Client: The target is a CoA-binding protein from the Bacteroidota/Chlorobiota group, with this sequence: MEKEHKTKKTLVLGGSINPGRYANKAIRKLRSYGHTVVSVGNKEGTVEDVVIRKGTPFFNDLHTITVYLSAKNQKQYYDYLIGMQPERIVFNPGAENQELAELARKNNIEVIEYCTLILLDTHTF

The starting antibody Fv is: VH: QVQLVQSGAEVKKPGASVKVSCKASGYTYFFFEINWMRQAPGQGLEWMGWIGNLGQKPTYADKFQGRVTFTLDTSISTAYMELSRLRSDDTAVYYCARWGWIDPEDEYWGQGTLVTVSS VL: DVVMTQSPLSLPVTLGQPASISCRSSQSLDEDESYAEYHWYLQKPGQSPQLLIYLDSNRKSGVPDRFSGSGSGTDFTLKISRVEAEDVGVYYCMQDYDGLYTFGQGTKLEIK

In silico complex, binder last:
């Protein structure tokens, strides 16, 4: 029986309302496990109770940022992501970015290179 | 570098089947998803469907439902497209492609396989 | 079924002049518009198709900045500010709706 789980406020960067996108699946699965989710993406919309916003809105108390953008599309967000000081950034497959990962480590942010969906399903998120 | 290498050209008679392979190399990805398209001579691109290795059922475009089958052999990173009950209007170049998993930036296409259906 | 309609289907252009290609989706604006993603492809003679513009207006790495995409709702436009010889080929718009993909008919760009 799942006895203890910690709710981890998560920013899904690269959020999408398209159910075919893994970022969409991640929003839904994070919510199904009871995590608070905020999202930023290229197109505004809503997935369940999560509003996908454009730009760089500030979010307090982020535990995790999970990245669903290619390294090219991450560049505009470096200061934004670091400035929110999450405990960790998760780079999903295809989102790997050595430049941002090094910047995160310099700022005492843990770097994880793994699939968020698998972390959730294996209860290691 | 990611490459998708397809099997060679084929000539088939009406009523036969054809099986085209698409082998991926250059990356060790945890996910392996392949889309199939075709292009008849002088015509546009048609999407046929896709298959992936995360337990998803293949998706087939309505036009090809019942005639096309996608299979995947993850041990050799190879996808297969089999089209049955071939007609002369199935003559086309068949392409495999891998879309980007997180966004379309990392999209790759195979070189194409010409399938000619003639009596 | 969604239909992606391109205009024009044939586009002869003088070198150095601008070009514009329109694409329209038959999909309903009120229900399915928010789920759809739109992309542009170029197929140069003898080559596989290649992605140019994704998610309406984002250029793929290595695509020259003379290419731009715009649009909203169901109406999308690809523009080339100054056509060069290497731009010859067939241009396709493509819709991705929940992993279902539909290509437009293609626009053949030629130098006249």

Consultant: All the structures and binding outcomes discussed here are computed predictions rather than measurements.

Client: I number each chain sequentially, marking the binder's heavy and light chains H: and L: and leaving target residues unprefixed. How does the first candidate fare, with L:Arg59→Glu and L:Asp98→Phe?

Consultant: It ranks worse than the start. In CDR-L3, L:Asp98 rests against Pro19 and hydrogen-bonds to the backbone of Gly20. Phenylalanine keeps the proline contact, but its ring cannot make that bond. Position L:59 has no lasting target contact in either form, while L:Ser61 gains one with Lys72. The lost bond is a plausible cause, though the mutations are not separated.

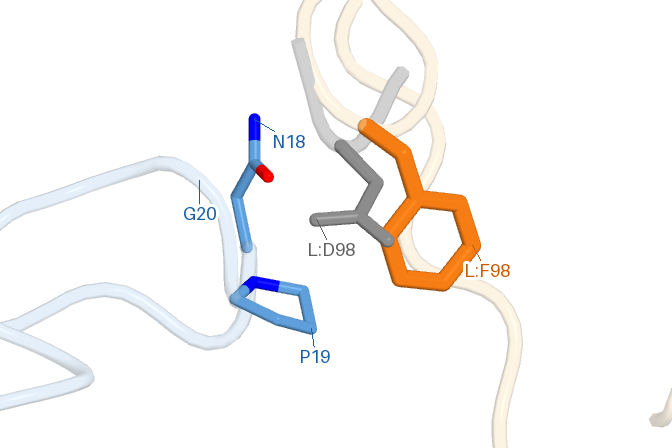
L:Asp98→Phe beside Asn18, Pro19 and Gly20, with the old side chain gray, the new one orange and target residues blue. Only one of the repeated predictions is pictured each time, with dashes for its possible hydrogen bonds; the text follows the consensus of the predictions, so the two can differ.

Client: What about L:Tyr54→Phe?

Consultant: Predicted affinity is about unchanged, so the start remains the running best. This framework tyrosine hydrogen-bonds to Asn73, whereas phenylalanine lacks the hydroxyl and only grazes Asn42. Elsewhere, L:Asp56 meets Lys43 and H:Gln56 loses its bond to Tyr22. The tyrosine's bond appears dispensable, or its loss is offset.

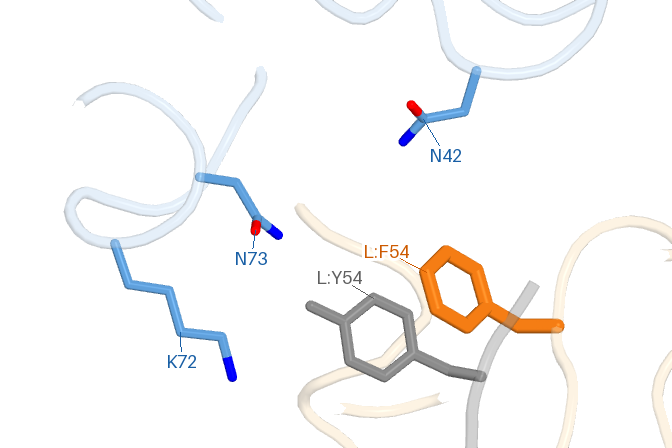
L:Tyr54→Phe with the target's Asn42, Lys72 and Asn73.

Client: And L:Tyr54→Arg together with L:Ser61→Thr?

Consultant: That candidate comes out far behind the start in the prediction. Beforehand, L:Tyr54 bonds to Asn73 and L:Ser61 brushes Lys72. Afterward, the binder cannot be placed reliably enough to read its contacts. Arginine's positive charge may be unwelcome near Arg21 and Lys72, but the threonine could also contribute.

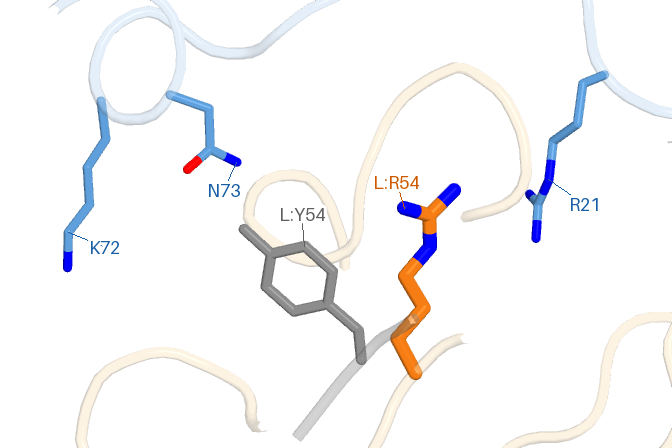
L:Tyr54→Arg with the target's Arg21, Lys72 and Asn73.

Client: What happens with H:Glu33→Leu and L:Arg59→Glu?

Consultant: Predicted affinity falls relative to the start. H:Glu33, in CDR-H1, both lies against Tyr22 and hydrogen-bonds to it. Leucine preserves the contact but has no polar group for the bond. Position L:59 again makes no stable contact. This suggests that Tyr22 prefers a polar partner, although L:Glu59 is present in this setback and the first, so an indirect cost from it is possible.

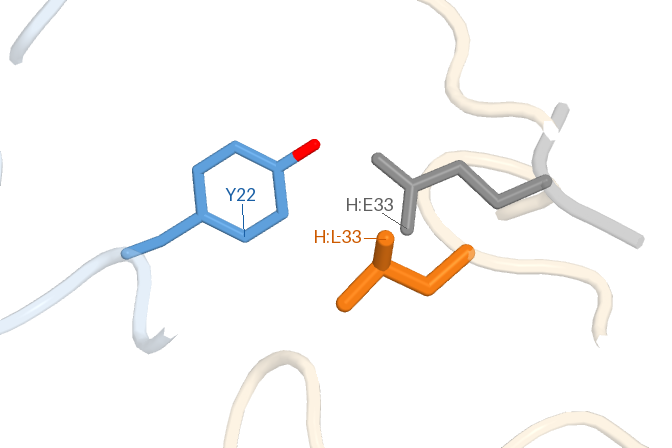
H:Glu33→Leu beside the target's Tyr22.

Client: How does H:Asp103→Asn do alone?

Consultant: It ranks worse, and the start is retained. This CDR-H3 aspartate hydrogen-bonds to Asn73 and to both the backbone and side chain of Ser70. With asparagine, the modelled pose is too uncertain to describe. The residues are similar in size, so the site probably depends on the charged carboxylate, whose oxygens both accept hydrogen bonds.

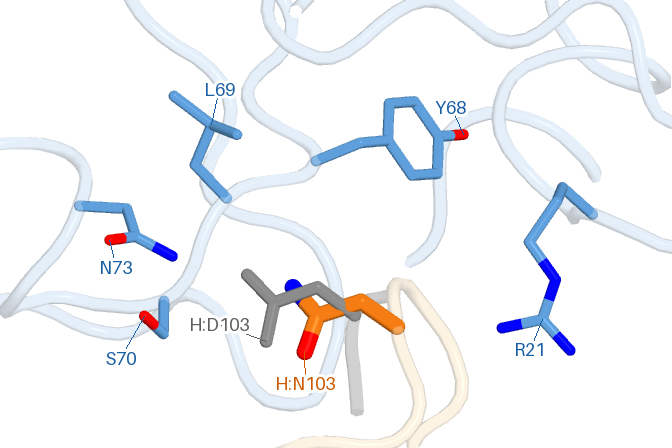
H:Asp103→Asn among the target's Arg21, Tyr68, Leu69, Ser70 and Asn73.

Client: What does L:Tyr35→Ala do?

Consultant: Predicted affinity rises sharply, and this candidate becomes the running best. The CDR-L1 tyrosine sits against Ile17, and alanine still reaches it. Around it, L:Ser34 gains a backbone hydrogen bond to Lys43, while in the heavy chain H:Ile102 gains one to Arg21 and H:Glu105 settles against Lys72. My inference is that the bulky ring keeps the loops from seating closely, and a methyl group is enough for Ile17.

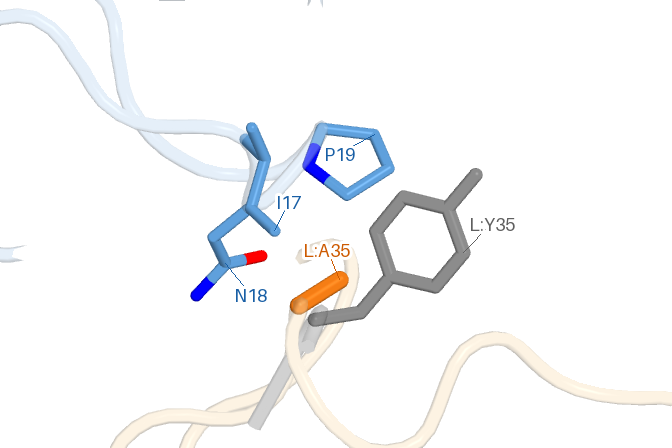
L:Tyr35→Ala beside the target's Ile17, Asn18 and Pro19.

Client: With that alanine carried forward, what about L:Ser34→His?

Consultant: It comes out behind the running best in the prediction. The backbone bond from L:Ser34 to Lys43 disappears, and histidine only skims Ile17. CDR-H3 changes too: H:Ile102 loses its bond to Arg21, and H:Glu105 no longer nestles against Ser70 and Lys72. New contacts, including bonds from H:Gly100 to Arg21 and H:Glu105 to Asn73, evidently do not compensate. A larger side chain may disturb the loop shape that presents the backbone.

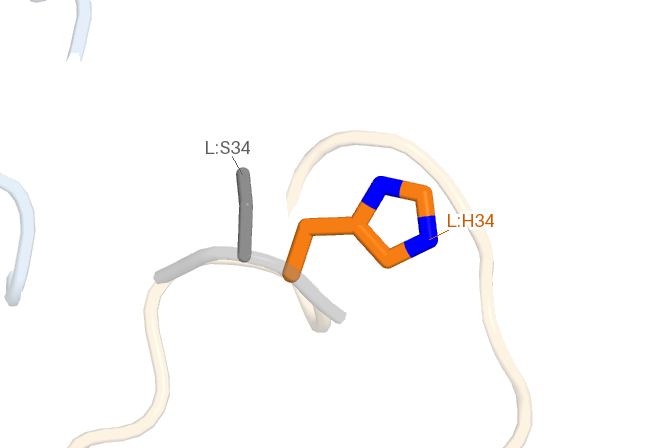
L:Ser34→His, with the old binder laid onto the new pose and no target residue near enough to be drawn.

Client: And H:Gly100→Ser with L:Arg59→Gln?

Consultant: The pair ranks worse and is dropped. H:Gly100 hardly reaches Arg21, whereas serine makes a backbone hydrogen bond to it. However, in the running best L:Arg59 of CDR-L2 has a backbone bond to Lys72, which glutamine loses. H:Glu33 and H:Gln56 also let go of Tyr22. These losses seem to outweigh gains elsewhere at Asn42, Lys43 and Asn73, though neither mutation can be blamed alone.

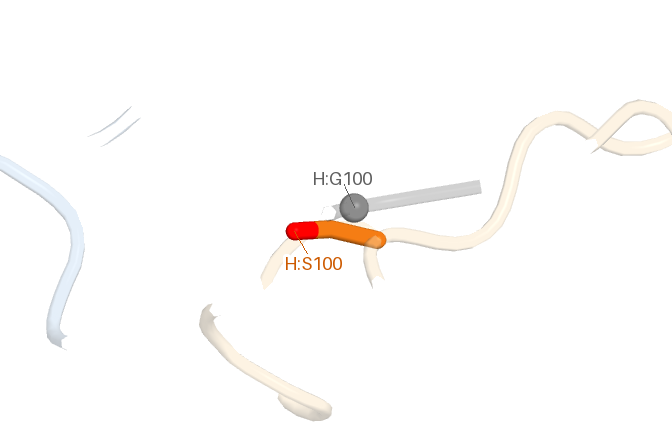
H:Gly100→Ser, with no target residue close enough to be shown.

Client: How about H:Trp101→Tyr plus H:Ile102→Val?

Consultant: This candidate comes out ahead in the prediction, so both mutations join the running best. At H:101 in CDR-H3, tyrosine keeps tryptophan's contacts with Tyr22 and Pro93 but gives up Cys115. Valine retains isoleucine's backbone bond to Arg21 and its fit against Tyr68, Leu69, Gly94 and Ala95, and adds Asn92. Slightly smaller residues of similar character may fit this largely nonpolar patch more comfortably. The credit belongs to the pair.

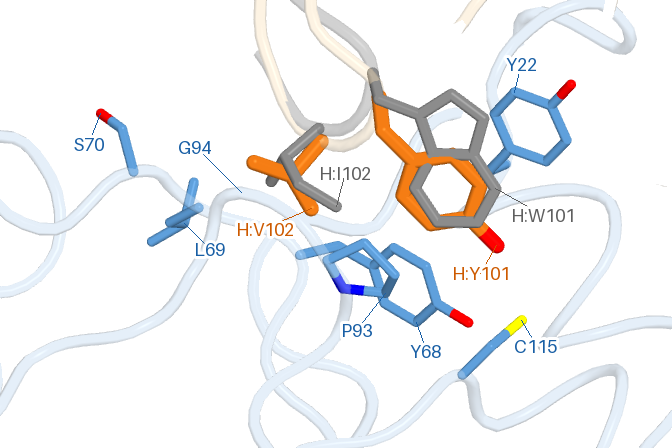
H:Trp101→Tyr and H:Ile102→Val with target residues including Tyr22, Tyr68, Leu69, Pro93 and Cys115.

Client: What comes of H:Pro104→Gly and L:Glu37→Asp?

Consultant: Predicted affinity rises, and both are carried forward. H:Pro104 has only a glancing contact with Arg21, and glycine has no persistent contact. In CDR-L1, L:Glu37 hydrogen-bonds to Ser16 and Asn18 and lies against Asn18 and Arg21. The shorter aspartate keeps the Asn18 bond and trades the rest for a salt bridge with Lys43, while L:Ala35 gains a backbone bond to Asn18. The new charge pairing may help, as may a more flexible CDR-H3, but their effects cannot be told apart.

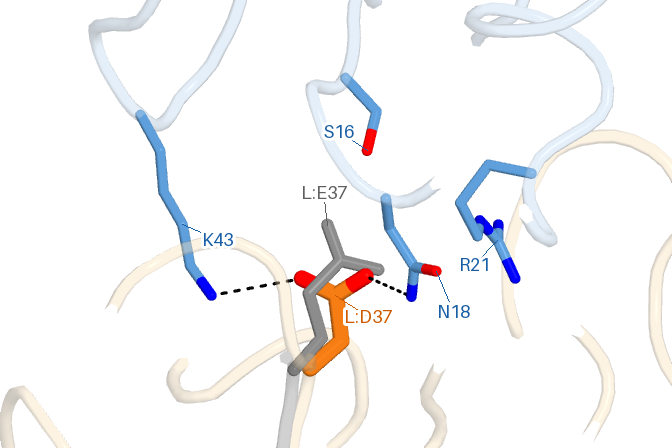
L:Glu37→Asp among the target's Ser16, Asn18, Arg21 and Lys43.

Client: What about H:Asp103→Glu with L:Ser34→Asp?

Consultant: Predicted affinity falls steeply, leaving the running best as it is. Glutamate abandons the bonds to Ser70 and Asn73 and pairs with Arg21, while H:Val102 loses its backbone bond to that arginine. L:Asp34 forms a salt bridge with the target's Lys54 in place of the backbone bond to Lys43. Either mutation could be responsible. Glutamate may simply be too long for the Ser70 site, and new salt bridges need not repay the hydrogen bonds they displace.

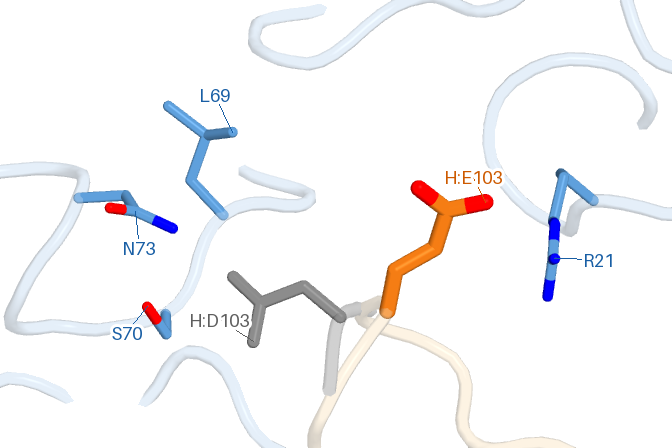
H:Asp103→Glu with the target's Arg21, Leu69, Ser70 and Asn73.

Client: And H:Asp103→Asn combined with L:Asp96→Glu?

Consultant: It ranks far worse than the running best. Asparagine leaves Ser70 and Asn73 to hydrogen-bond with Arg21. In CDR-L3, glutamate keeps the salt bridge that L:Asp96 makes with Arg21, but merely touches Asn18 where aspartate bonds through backbone and side chain. The pose shifts, with H:Glu33 exchanging its Tyr22 bond for a salt bridge to Lys25, and H:Val102 losing its Arg21 bond. Since H:Asn103 alone ranks worse in the starting design, it probably contributes here, while the share of L:Glu96 is unknown.

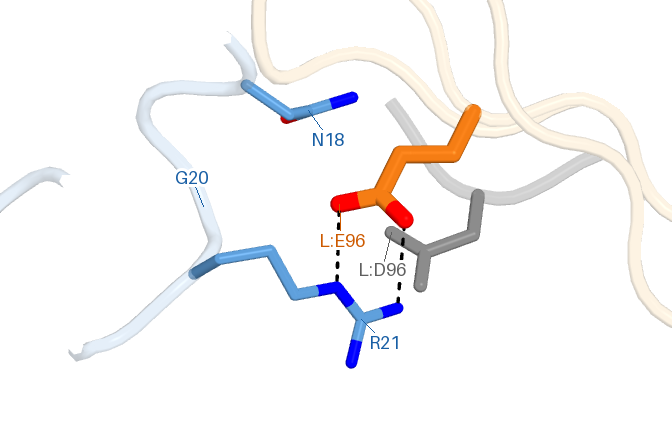
L:Asp96→Glu beside the target's Asn18, Gly20 and Arg21.

Client: How do H:Phe32→Tyr and L:Asn58→Lys fare?

Consultant: They come out about level in the prediction and are not kept. Neither aromatic residue at H:32 in CDR-H1 holds a target contact. At L:58 in CDR-L2, asparagine and lysine alike only brush Asn42 and Asn73, so there seems little to gain or lose.

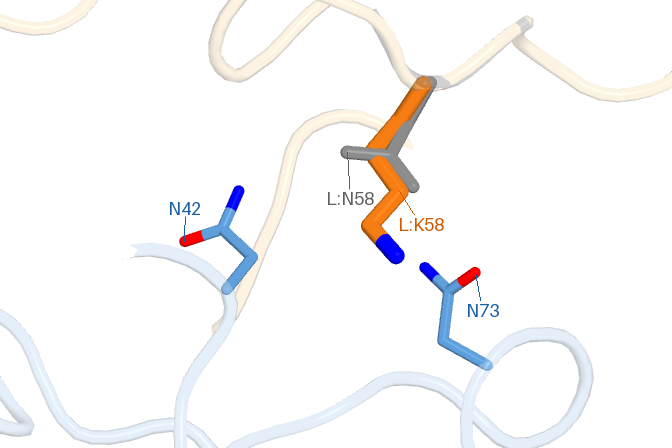
L:Asn58→Lys near the target's Asn42 and Asn73.

Client: And L:Glu33→Pro with L:Asn58→Lys?

Consultant: The ranking hardly moves, so the running best stands. Position L:33, in CDR-L1, has no regular target partner as glutamate or proline, and L:58 stays at the fringe of Asn42 and Asn73. These peripheral positions appear tolerant of the changes.

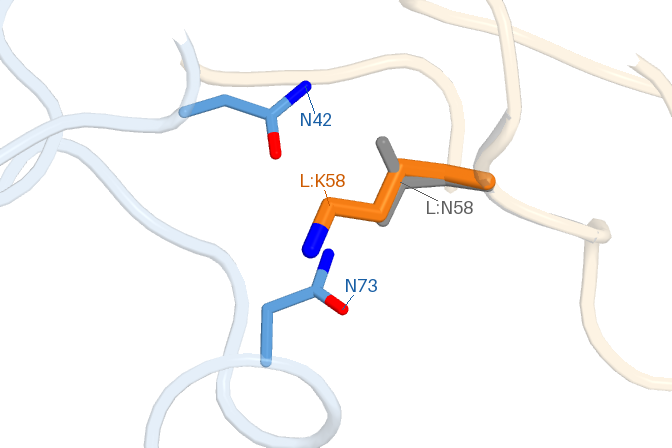
L:Asn58→Lys in this candidate, with the target's Asn42 and Asn73.

Client: Which design is best overall?

Consultant: The one carrying L:Tyr35→Ala, H:Trp101→Tyr, H:Ile102→Val, H:Pro104→Gly and L:Glu37→Asp. It ranks far better than the start, and its interface is predicted with confidence. Its sequence is: VH: QVQLVQSGAEVKKPGASVKVSCKASGYTYFFFEINWMRQAPGQGLEWMGWIGNLGQKPTYADKFQGRVTFTLDTSISTAYMELSRLRSDDTAVYYCARWGYVDGEDEYWGQGTLVTVSS VL: DVVMTQSPLSLPVTLGQPASISCRSSQSLDEDESAADYHWYLQKPGQSPQLLIYLDSNRKSGVPDRFSGSGSGTDFTLKISRVEAEDVGVYYCMQDYDGLYTFGQGTKLEIK

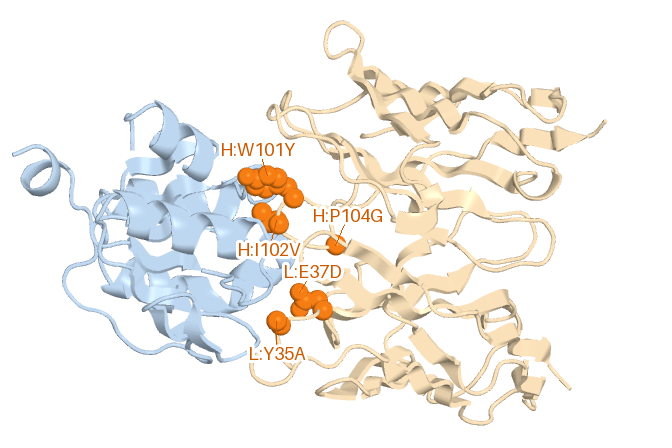
The whole final complex, with the target pale blue, the binder pale orange and side chains that differ from the start as orange spheres.

Client: So what does this target want from a binder?

Consultant: The predictions favor compact side chains that let the loops lie close. Along Ile17 to Arg21 and at Lys43, that means alanine at L:35 and serine at L:34, with the CDR-L1 backbone bonding to Asn18 and Lys43. On the nonpolar patch, they favor valine at H:102 against Tyr68, Leu69 and Gly94, together with tyrosine at H:101 against Tyr22 and Pro93. H:Phe31 also covers Pro93, though no candidate varies it.

They also favor precisely placed acids. The clearest case is H:Asp103 at Ser70 and Asn73. In addition, L:Asp96 serves Asn18 and Arg21, H:Glu105 pairs with Lys72, H:Glu33 bonds to Tyr22, and L:Asp37, introduced alongside H:Gly104, links Asn18 and Lys43.

The predictions argue directly against tyrosine at L:35, histidine at L:34 and asparagine at H:103. With less certainty, because the mutations come in pairs, they discourage lengthening H:Asp103 or L:Asp96, making H:Glu33 or L:Asp98 hydrophobic, and placing arginine at L:54 near the target's positive charges.